The binder covered a mixed surface of its target, an IS3 family transposase: a polar helix bearing acidic side chains, a loop presenting a tryptophan, and a largely hydrophobic stretch near the C-terminus. Every structure and binding outcome described here was computed, and none was measured.

Target sequence: MKNNRKPNLLKRRFRLARPNEILLTDVSYLKYSTNKTEYFSCIKDAVTGRIVNHVISSANDLSLATDTIACLDSTENTLFHSDQGILYFNNEFQNKLKELGYEQSMSRRGNCWDNSSQESYFGHMKDECDFSKCSTPEDVKKVVDEYVYYYNYERPQWSRNKMTPVDYENYLNSMPEGEYSEYMEIEQEKYDKMMEKAGIKALKR

Starting binder sequence: DIFDEFKSALERFMEIYPVNSEDLKKDLKELIDKMDKDDDGKNTREIAKIIRKILRKYPSEEDPYDIMVFLEIILDIIDKFQQ

Predicted structure:
């Protein structure tokens, strides 16, 4: 377990990252009916918020994690970031990522800021979906599949230029390299100034 | 005491960025009141629900843009703590 731990590389790469250069993954538990649980695993683009892939399973096992990455394209320059969940330490999972060219990164224990973007997605889904009428795993899957589509294509985000994740991805991909760097520096300056005006100590690291 | 910091920051932003919408002012004041009454984090889920409602309700308010972005950032942090 400890021997397969990966360093946290997120801060090193994030400042000027393009779409598909930093992917985040995590698992959430979806409780429905009285005593039933489905496990939701997803990959989210850290820059755009787009849900790249998701898997729903009744079992929180290795196949949940490996199925989640099964559709990924090979890459030369993509960071794949997670928490220190036990499935992400597994040799088969790590080897599949390496074979596809991904560089694996993990949050340090107790560091809640490194993966906050993933937690916000789970919060949105759990708060905006109604699982109370679900009685089977298939019911849960249908609700989740519809929400992921809505989130990607129909749900604008204020911090992403009031665009949906897909629209924001297209917007960023349309920029020449020099314009992209300038845009991202301006956005970082806006964030830094906002946090300075807010005076929030909890966000300073 | 992170909600104290969020409340104070939101109050400062409302002083800096005039909010012209009476509905938004009311929603923001309700949010601030809920944060103020949260002694030990028991209302964290409800606060997150209020923030999500505000973020979906106001699609284009140029005057409060920074406030809305800040609310989205707060929500990301709150959702992290609910894990």
């Amino acid at each position: 377990m400890k021997n397969n731990r990966k360093p946290n590389l997120l801060k090193r790469r994030f400042r000027l990252a393009r779409p598909n250069e930093i992917l985040l993954t995590d698992v959430s538990y979806l409780k429905y009916s009285t005593n039933k649980t489905e496990y939701f695993s997803c990959i989210k683009d850290a820059v755009t918020g787009r849900i790249v892939n998701h898997v729903i399973s009744s079992a929180n096992d290795l196949s949940l994690a490996t199925d989640t990455i099964a559709c990924l394209d090979s890459t030369e320059n993509t960071l794949f970031h997670s928490d220190q969940g036990i499935l992400y330490f597994n040799n088969e999972f790590q080897n599949k990522l390496k074979e596809l060219g991904y560089e694996q990164s993990m949050s340090r224990r107790g560091n809640c800021w490194d993966n906050s973007s993933q937690e916000s997605y789970f919060g949105h889904m759990k708060d905006e979906c109604d699982f109370s009428k679900c009685s089977t795993p298939e019911d849960v899957k249908k609700v989740v599949d519809e929400y992921v589509y809505y989130y990607n294509y129909e749900r604008p985000q204020w911090s992403r230029n009031k665009m949906t994740p897909v629209d924001y991805e297209n917007y960023l991909n349309s920029m020449p390299e020099g314009e992209y760097s300038e845009y991202m520096e301006i956005e970082q300056e806006k964030y830094d100034k906002m946090m300075e005006k807010a005076g929030i100590k909890a966000l300073k690291r | 005491d992170i909600f104290d910091e969020f409340k104070s920051a939101l109050e400062r932003f409302m002083e800096i960025y005039p909010v012209n919408s009476e509905d938004l002012k009311k929603d923001l004041k309700e949010l601030i009141d809920k944060m103020d009454k949260d002694d030990d984090g028991k209302n964290t889920r409800e606060i997150a629900k209020i923030i999500r409602k505000i973020l979906r309700k106001y699609p284009s308010e140029e005057d409060p843009y920074d406030i809305m972005v800040f609310l989205e950032i707060i929500l990301d942090i709150i959702d992290k703590f609910q894990q």

In the starting model, binder helix 1 lay against target residues M194 to A202, and helix 3 faced target H124, D127 and E128. Binder helix 4 reached both regions, as well as the loop around target W158. Each variant was compared with the baseline, meaning the best design up to that point.

## Variant 1: F13W and V69W

In binder helix 1, F13 rested against target M194, K197 and A198, while V69 in helix 4 touched target W158, S159 and M194. With the starting design as the baseline, swapping both for tryptophan lowered predicted affinity.

W13 kept only target M194, and W69 reached target K190 but lost W158. The large indole rings probably fitted less well than the side chains they replaced, although neither swap was tested alone. Both were discarded.

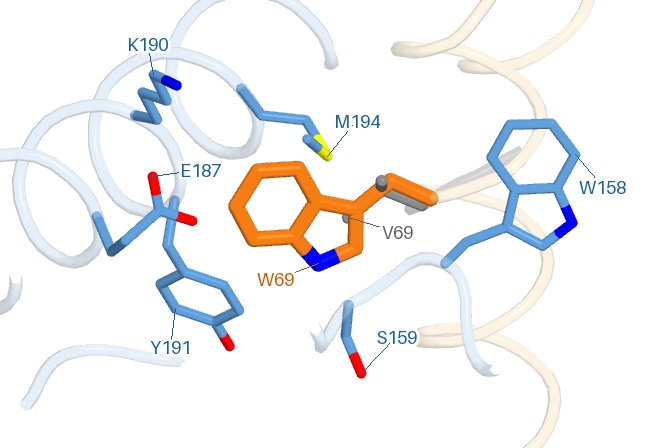
V69W near target W158, S159, K190 and M194, with the old side chain in gray, the new one in orange and target residues in blue. Throughout, dashed lines are the polar contacts of just the one model drawn; only those that persist from model to model count as bonds in the text.

## Variant 2: E5K and R12Y

Binder E5 lay against target I200 and hydrogen-bonded to the backbone of K201 and A202. Binder R12, also in helix 1, bonded to the target backbone at K197 and A198. In short, E5K with R12Y likely left predicted binding unchanged.

K5 only grazed target A198 and G199, and Y12 leaned on target K197. Several hydrogen bonds disappeared at no evident net cost, suggesting that they contributed little. The baseline stood.

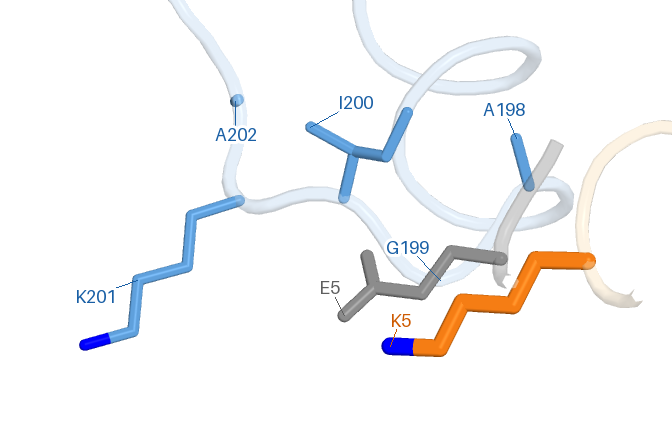
E5K beside the target stretch from A198 to A202.

## Variant 3: P59S

P59, in the binder loop after helix 3, made only glancing contact with target W158. Modeling suggested that, upon the swap to serine, the binder retained its affinity.

The S59 backbone formed a hydrogen bond with target K162, but packing was lost elsewhere, including that of binder I73 against target M195. Gain and loss may have canceled, and proline stayed.

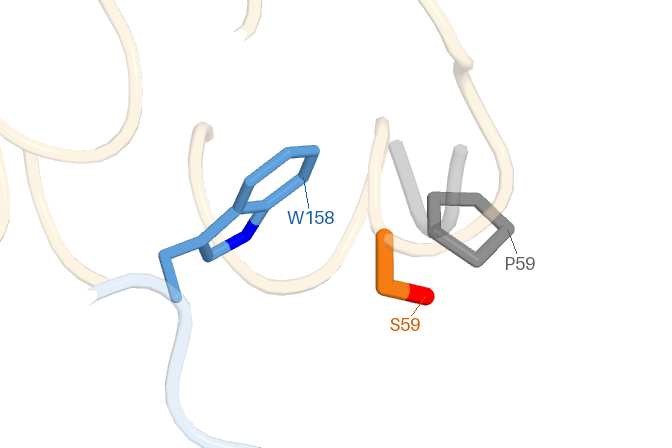
P59S next to target W158.

## Variant 4: E62D

Binder E62, in the same loop, had no lasting contact with the target. Relative to the baseline, shortening it to aspartate raised predicted affinity.

D62 just brushed target K162, too little to explain the gain. Aspartate may have suited the loop's shape or placed its negative charge more usefully near the lysine. E62D entered the baseline.

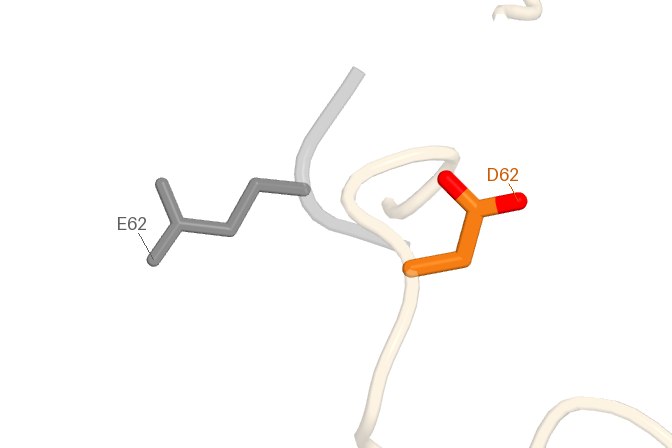
E62D, with the old binder laid onto the new pose and no target residue near enough to draw.

## Variant 5: E5V and R52Y

Binder E5 touched target I200 and bonded to the K201 backbone. Binder R52, in helix 3, lay across target G123, H124 and D127, hydrogen-bonding to the histidine and forming a salt bridge with the aspartate. The prediction for E5V with R52Y, in brief, was much worse binding.

The binder could no longer be placed reliably on the target. Removing a positive charge from an acidic patch was a plausible cause, but this variant could not separate the two swaps. Neither was kept.

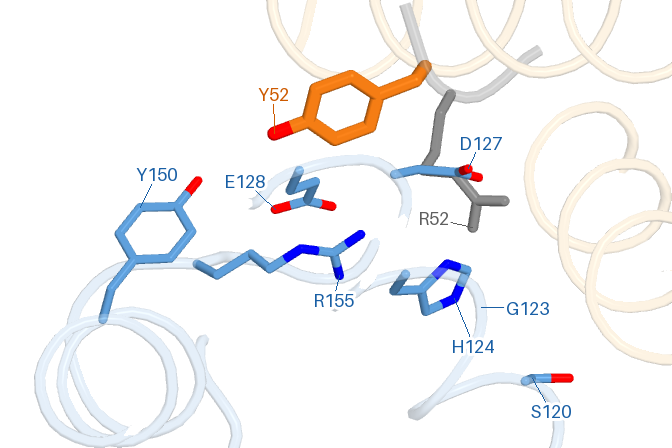
R52Y with target G123, H124, D127 and E128.

## Variant 6: D76Q

D76, in binder helix 4, skimmed target S117 and S120. With glutamine in its place, the binder kept about the same modeled affinity.

Q76 settled against target S120. The site apparently accepted either an acidic or a neutral polar side chain, and the baseline retained aspartate.

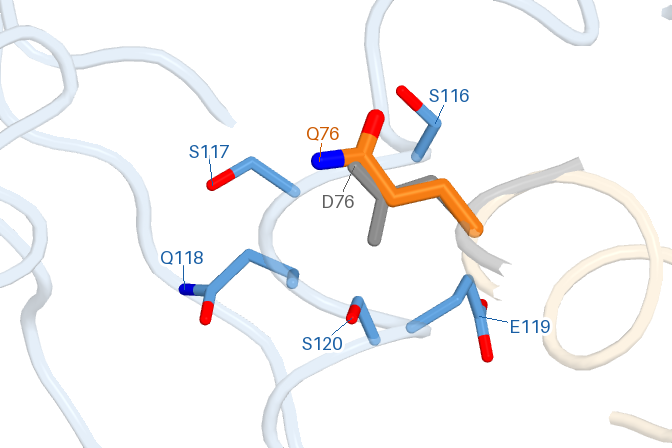
D76Q alongside target residues S116 to S120.

## Variant 7: E5V and I77S

Binder E5 again began in contact with target I200 and K201, and I77 in helix 4 nestled against target W113 and L203. Compared with the baseline, E5V with I77S lowered computed affinity.

V5 still touched target I200 but lacked the hydrogen bond, S77 made no persistent contact, and binder F6 parted from I200. A small polar serine probably could not replace isoleucine's hydrophobic packing, though E5V may have shared the cost. Both swaps were dropped.

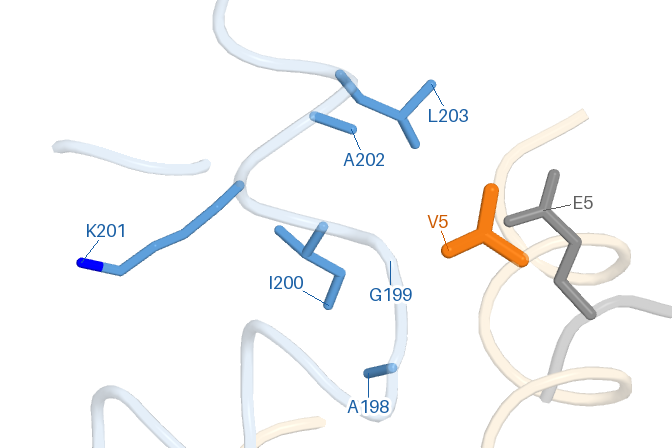
E5V near target I200, K201 and A202.

## Variant 8: R52M

This swap changed only binder R52, the partner of target G123, H124 and D127, to methionine. The short verdict was that predicted binding became far worse.

M52 touched target D127 and E128 but formed neither the salt bridge nor the hydrogen bond to H124. Binder D79 also came close to the like-charged target D127. Since methionine is long and flexible but neutral, the result suggested that arginine's charged, hydrogen-bonding tip mattered more than its reach. Arginine stayed.

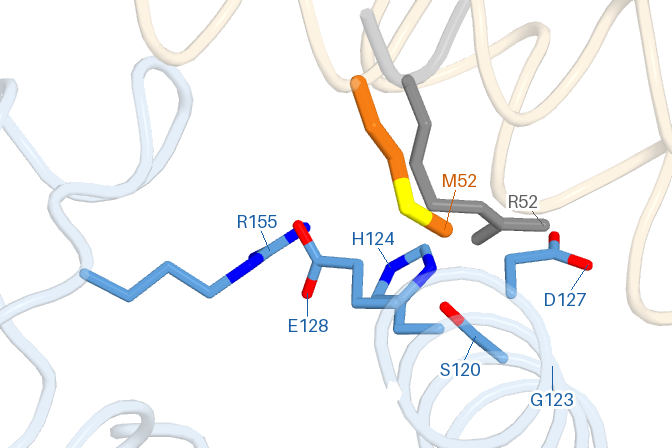
R52M facing target H124, D127 and E128.

## Variant 9: D79V

D79, late in binder helix 4, sat against target S120. Modeling indicated that, upon the swap to valine, the binder gained affinity.

V79 lay on target G123, H124 and D127. Binder R52 gave up its contacts with G123 and H124 but now formed salt bridges with both target D127 and E128. Valine probably covered the flat spot at the glycine while removing a negative charge from an acidic neighborhood. D79V joined E62D in the baseline.

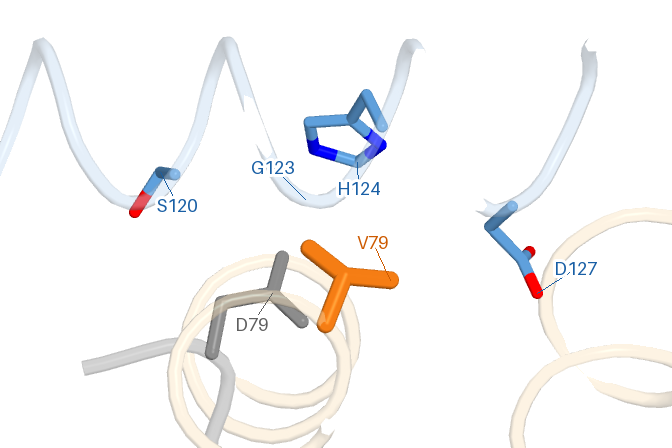
D79V with target S120, G123, H124 and D127.

## Variant 10: R52K and E72L

Binder R52 paired with target D127 and E128. Binder E72, in helix 4, touched target Q157 and W158 and hydrogen-bonded to the backbone of W158 and S159 and to the S159 side chain. Against the baseline, R52K with E72L sharply lowered predicted affinity.

No dependable model of the complex emerged. Lysine preserved the positive charge, though not arginine's geometry, and a leucine side chain could make none of glutamate's hydrogen bonds. Either change could have been responsible, and both were rejected.

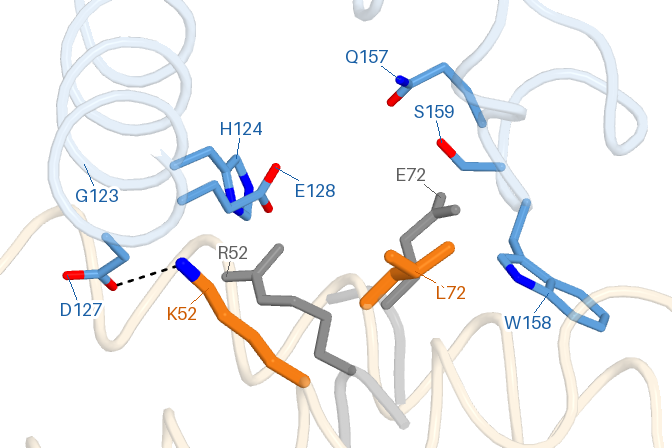
R52K and E72L with target D127, E128, Q157, W158 and S159.

## Variant 11: K80A

K80, in binder helix 4, hydrogen-bonded to target S116 and leaned on E119. Put briefly, trimming it to alanine likely made no difference to predicted binding.

A80 touched target E119 and S120 without the hydrogen bond. That bond was probably worth little, as is common for a flexible lysine that can also bond to water. The swap was not adopted.

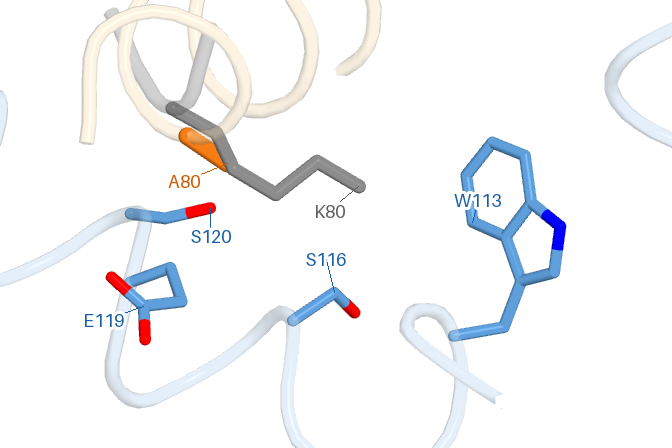
K80A near target S116, E119 and S120.

## Variant 12: A48R and P59M

Binder A48, in helix 3, had no stable target contact, and loop residue P59 only grazed target W158 and K162. Modeling suggested that, with A48R and P59M together, the binder gained affinity.

R48 formed a salt bridge with target D127. M59 spread over target P156, W158 and K162, with its backbone hydrogen-bonded to K162, and binder L55 regained its hold on W158. Better charge pairing and fuller packing on the loop were both plausible contributors, in unknown shares. Both swaps were carried forward.

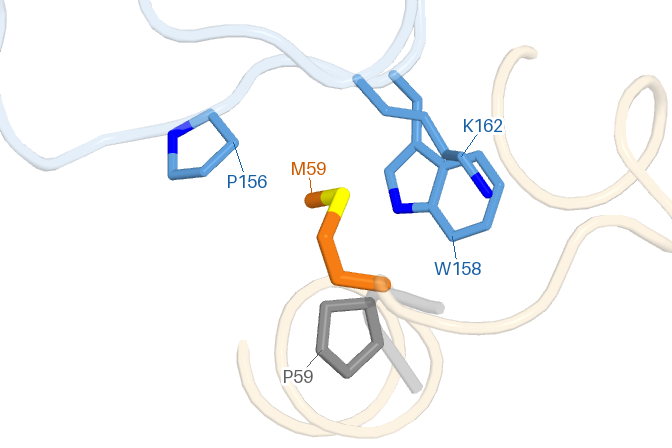
P59M beside target P156, W158 and K162.

## Variant 13: V79D

Binder V79, now touching target S120, G123 and H124, was returned to aspartate. Relative to the updated baseline, the reversal lowered predicted affinity.

D79 kept only target S120, and binder D76 lost hydrogen bonds to target S120 and H124. This supported the inference that a nonpolar side chain suited the site better than an acid near target D127. Valine remained.

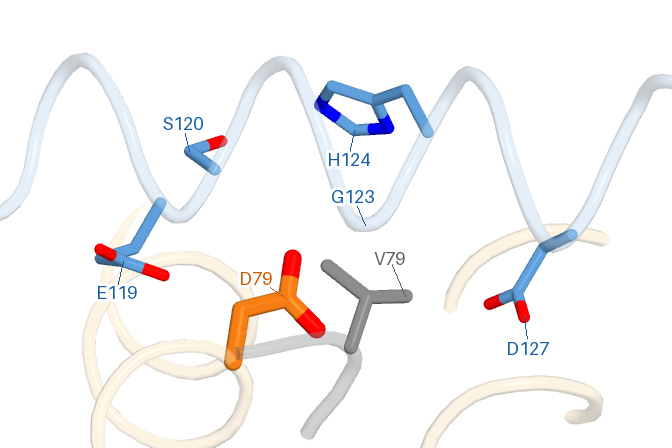
V79D opposite target S120, G123, H124 and D127.

## Variant 14: I77M

In this baseline, binder I77 rested on target L203. The computed result for methionine, in short, was likely no change in binding.

M77 kept the contact with target L203, suggesting that a hydrophobic side chain of similar size sufficed, whether branched or not. Isoleucine was retained.

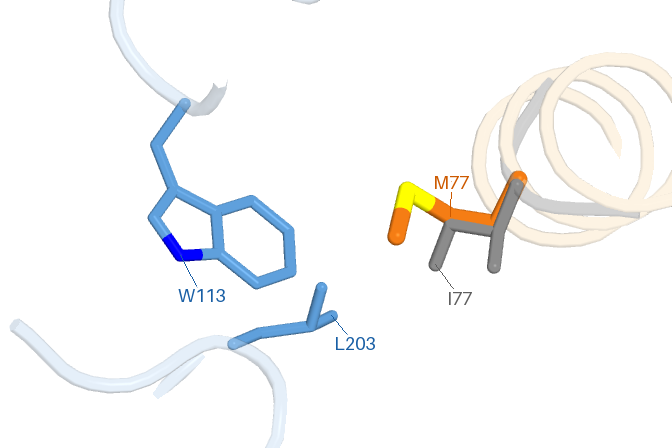
I77M with target W113 and L203.

## Variant 15: Y58I and D62A

Binder Y58, at the end of helix 3, lightly touched target W158, and loop residue D62 brushed target K162. Upon Y58I and D62A, the binder suffered a large loss of modeled affinity.

Its placement on the target became uncertain, which the faint original contacts did not explain. One or both residues may have supported the binder's own loop. Neither swap was kept.

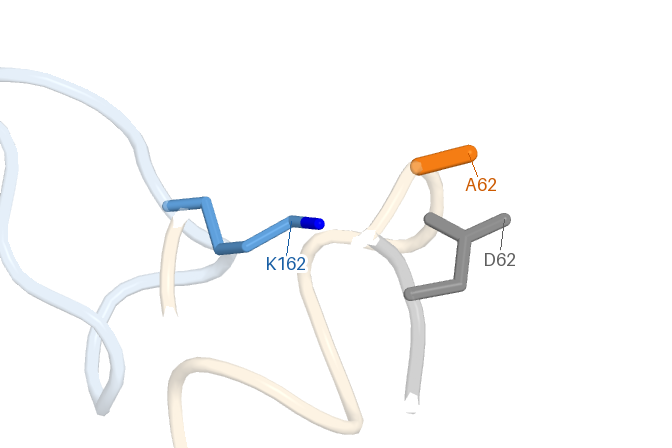
D62A near target K162, with the variant laid onto the earlier design's pose.

## The resulting design

The best design was variant 12, which carried A48R, P59M, E62D and D79V and was predicted to bind far better than the start.

Final binder sequence: DIFDEFKSALERFMEIYPVNSEDLKKDLKELIDKMDKDDDGKNTREIRKIIRKILRKYMSEDDPYDIMVFLEIILDIIVKFQQ

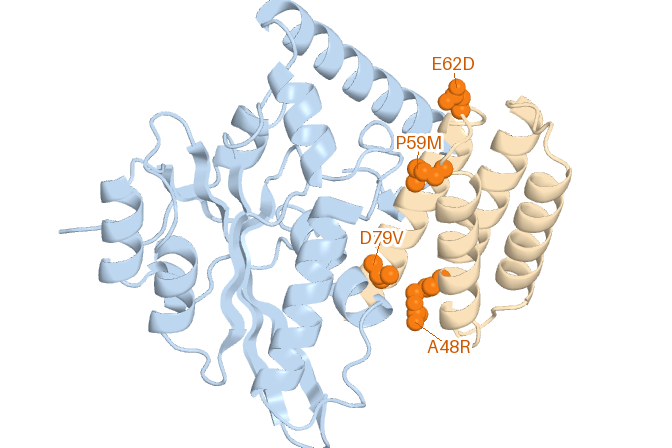
The whole final complex, with the target in pale blue, the binder in pale orange and the side chains that differ from the start as orange spheres.

The predictions favored positive charge opposite target D127 and E128, most clearly arginine at binder position 52 and possibly a second at 48. Nearby, they preferred valine to aspartate at binder position 79, over target G123 and H124. Around target W158, the best model placed hydrophobic binder residues L55, M59, Y65, M68 and V69, with E72 hydrogen-bonding to the target backbone, although their individual contributions were not isolated. Binder F6, A9, F13, F70 and I77 covered the target's C-terminal stretch, and methionine served about as well at 77. In the binder loop, aspartate was favored over glutamate at 62, while helix positions 76 and 80 tolerated the swaps tried.

The predictions argued against a neutral residue at binder position 52 or a return to aspartate at 79. On the weaker evidence of paired swaps, they also discouraged tryptophans at 13 and 69, serine at 77, leucine at 72, and replacing Y58 and D62 together.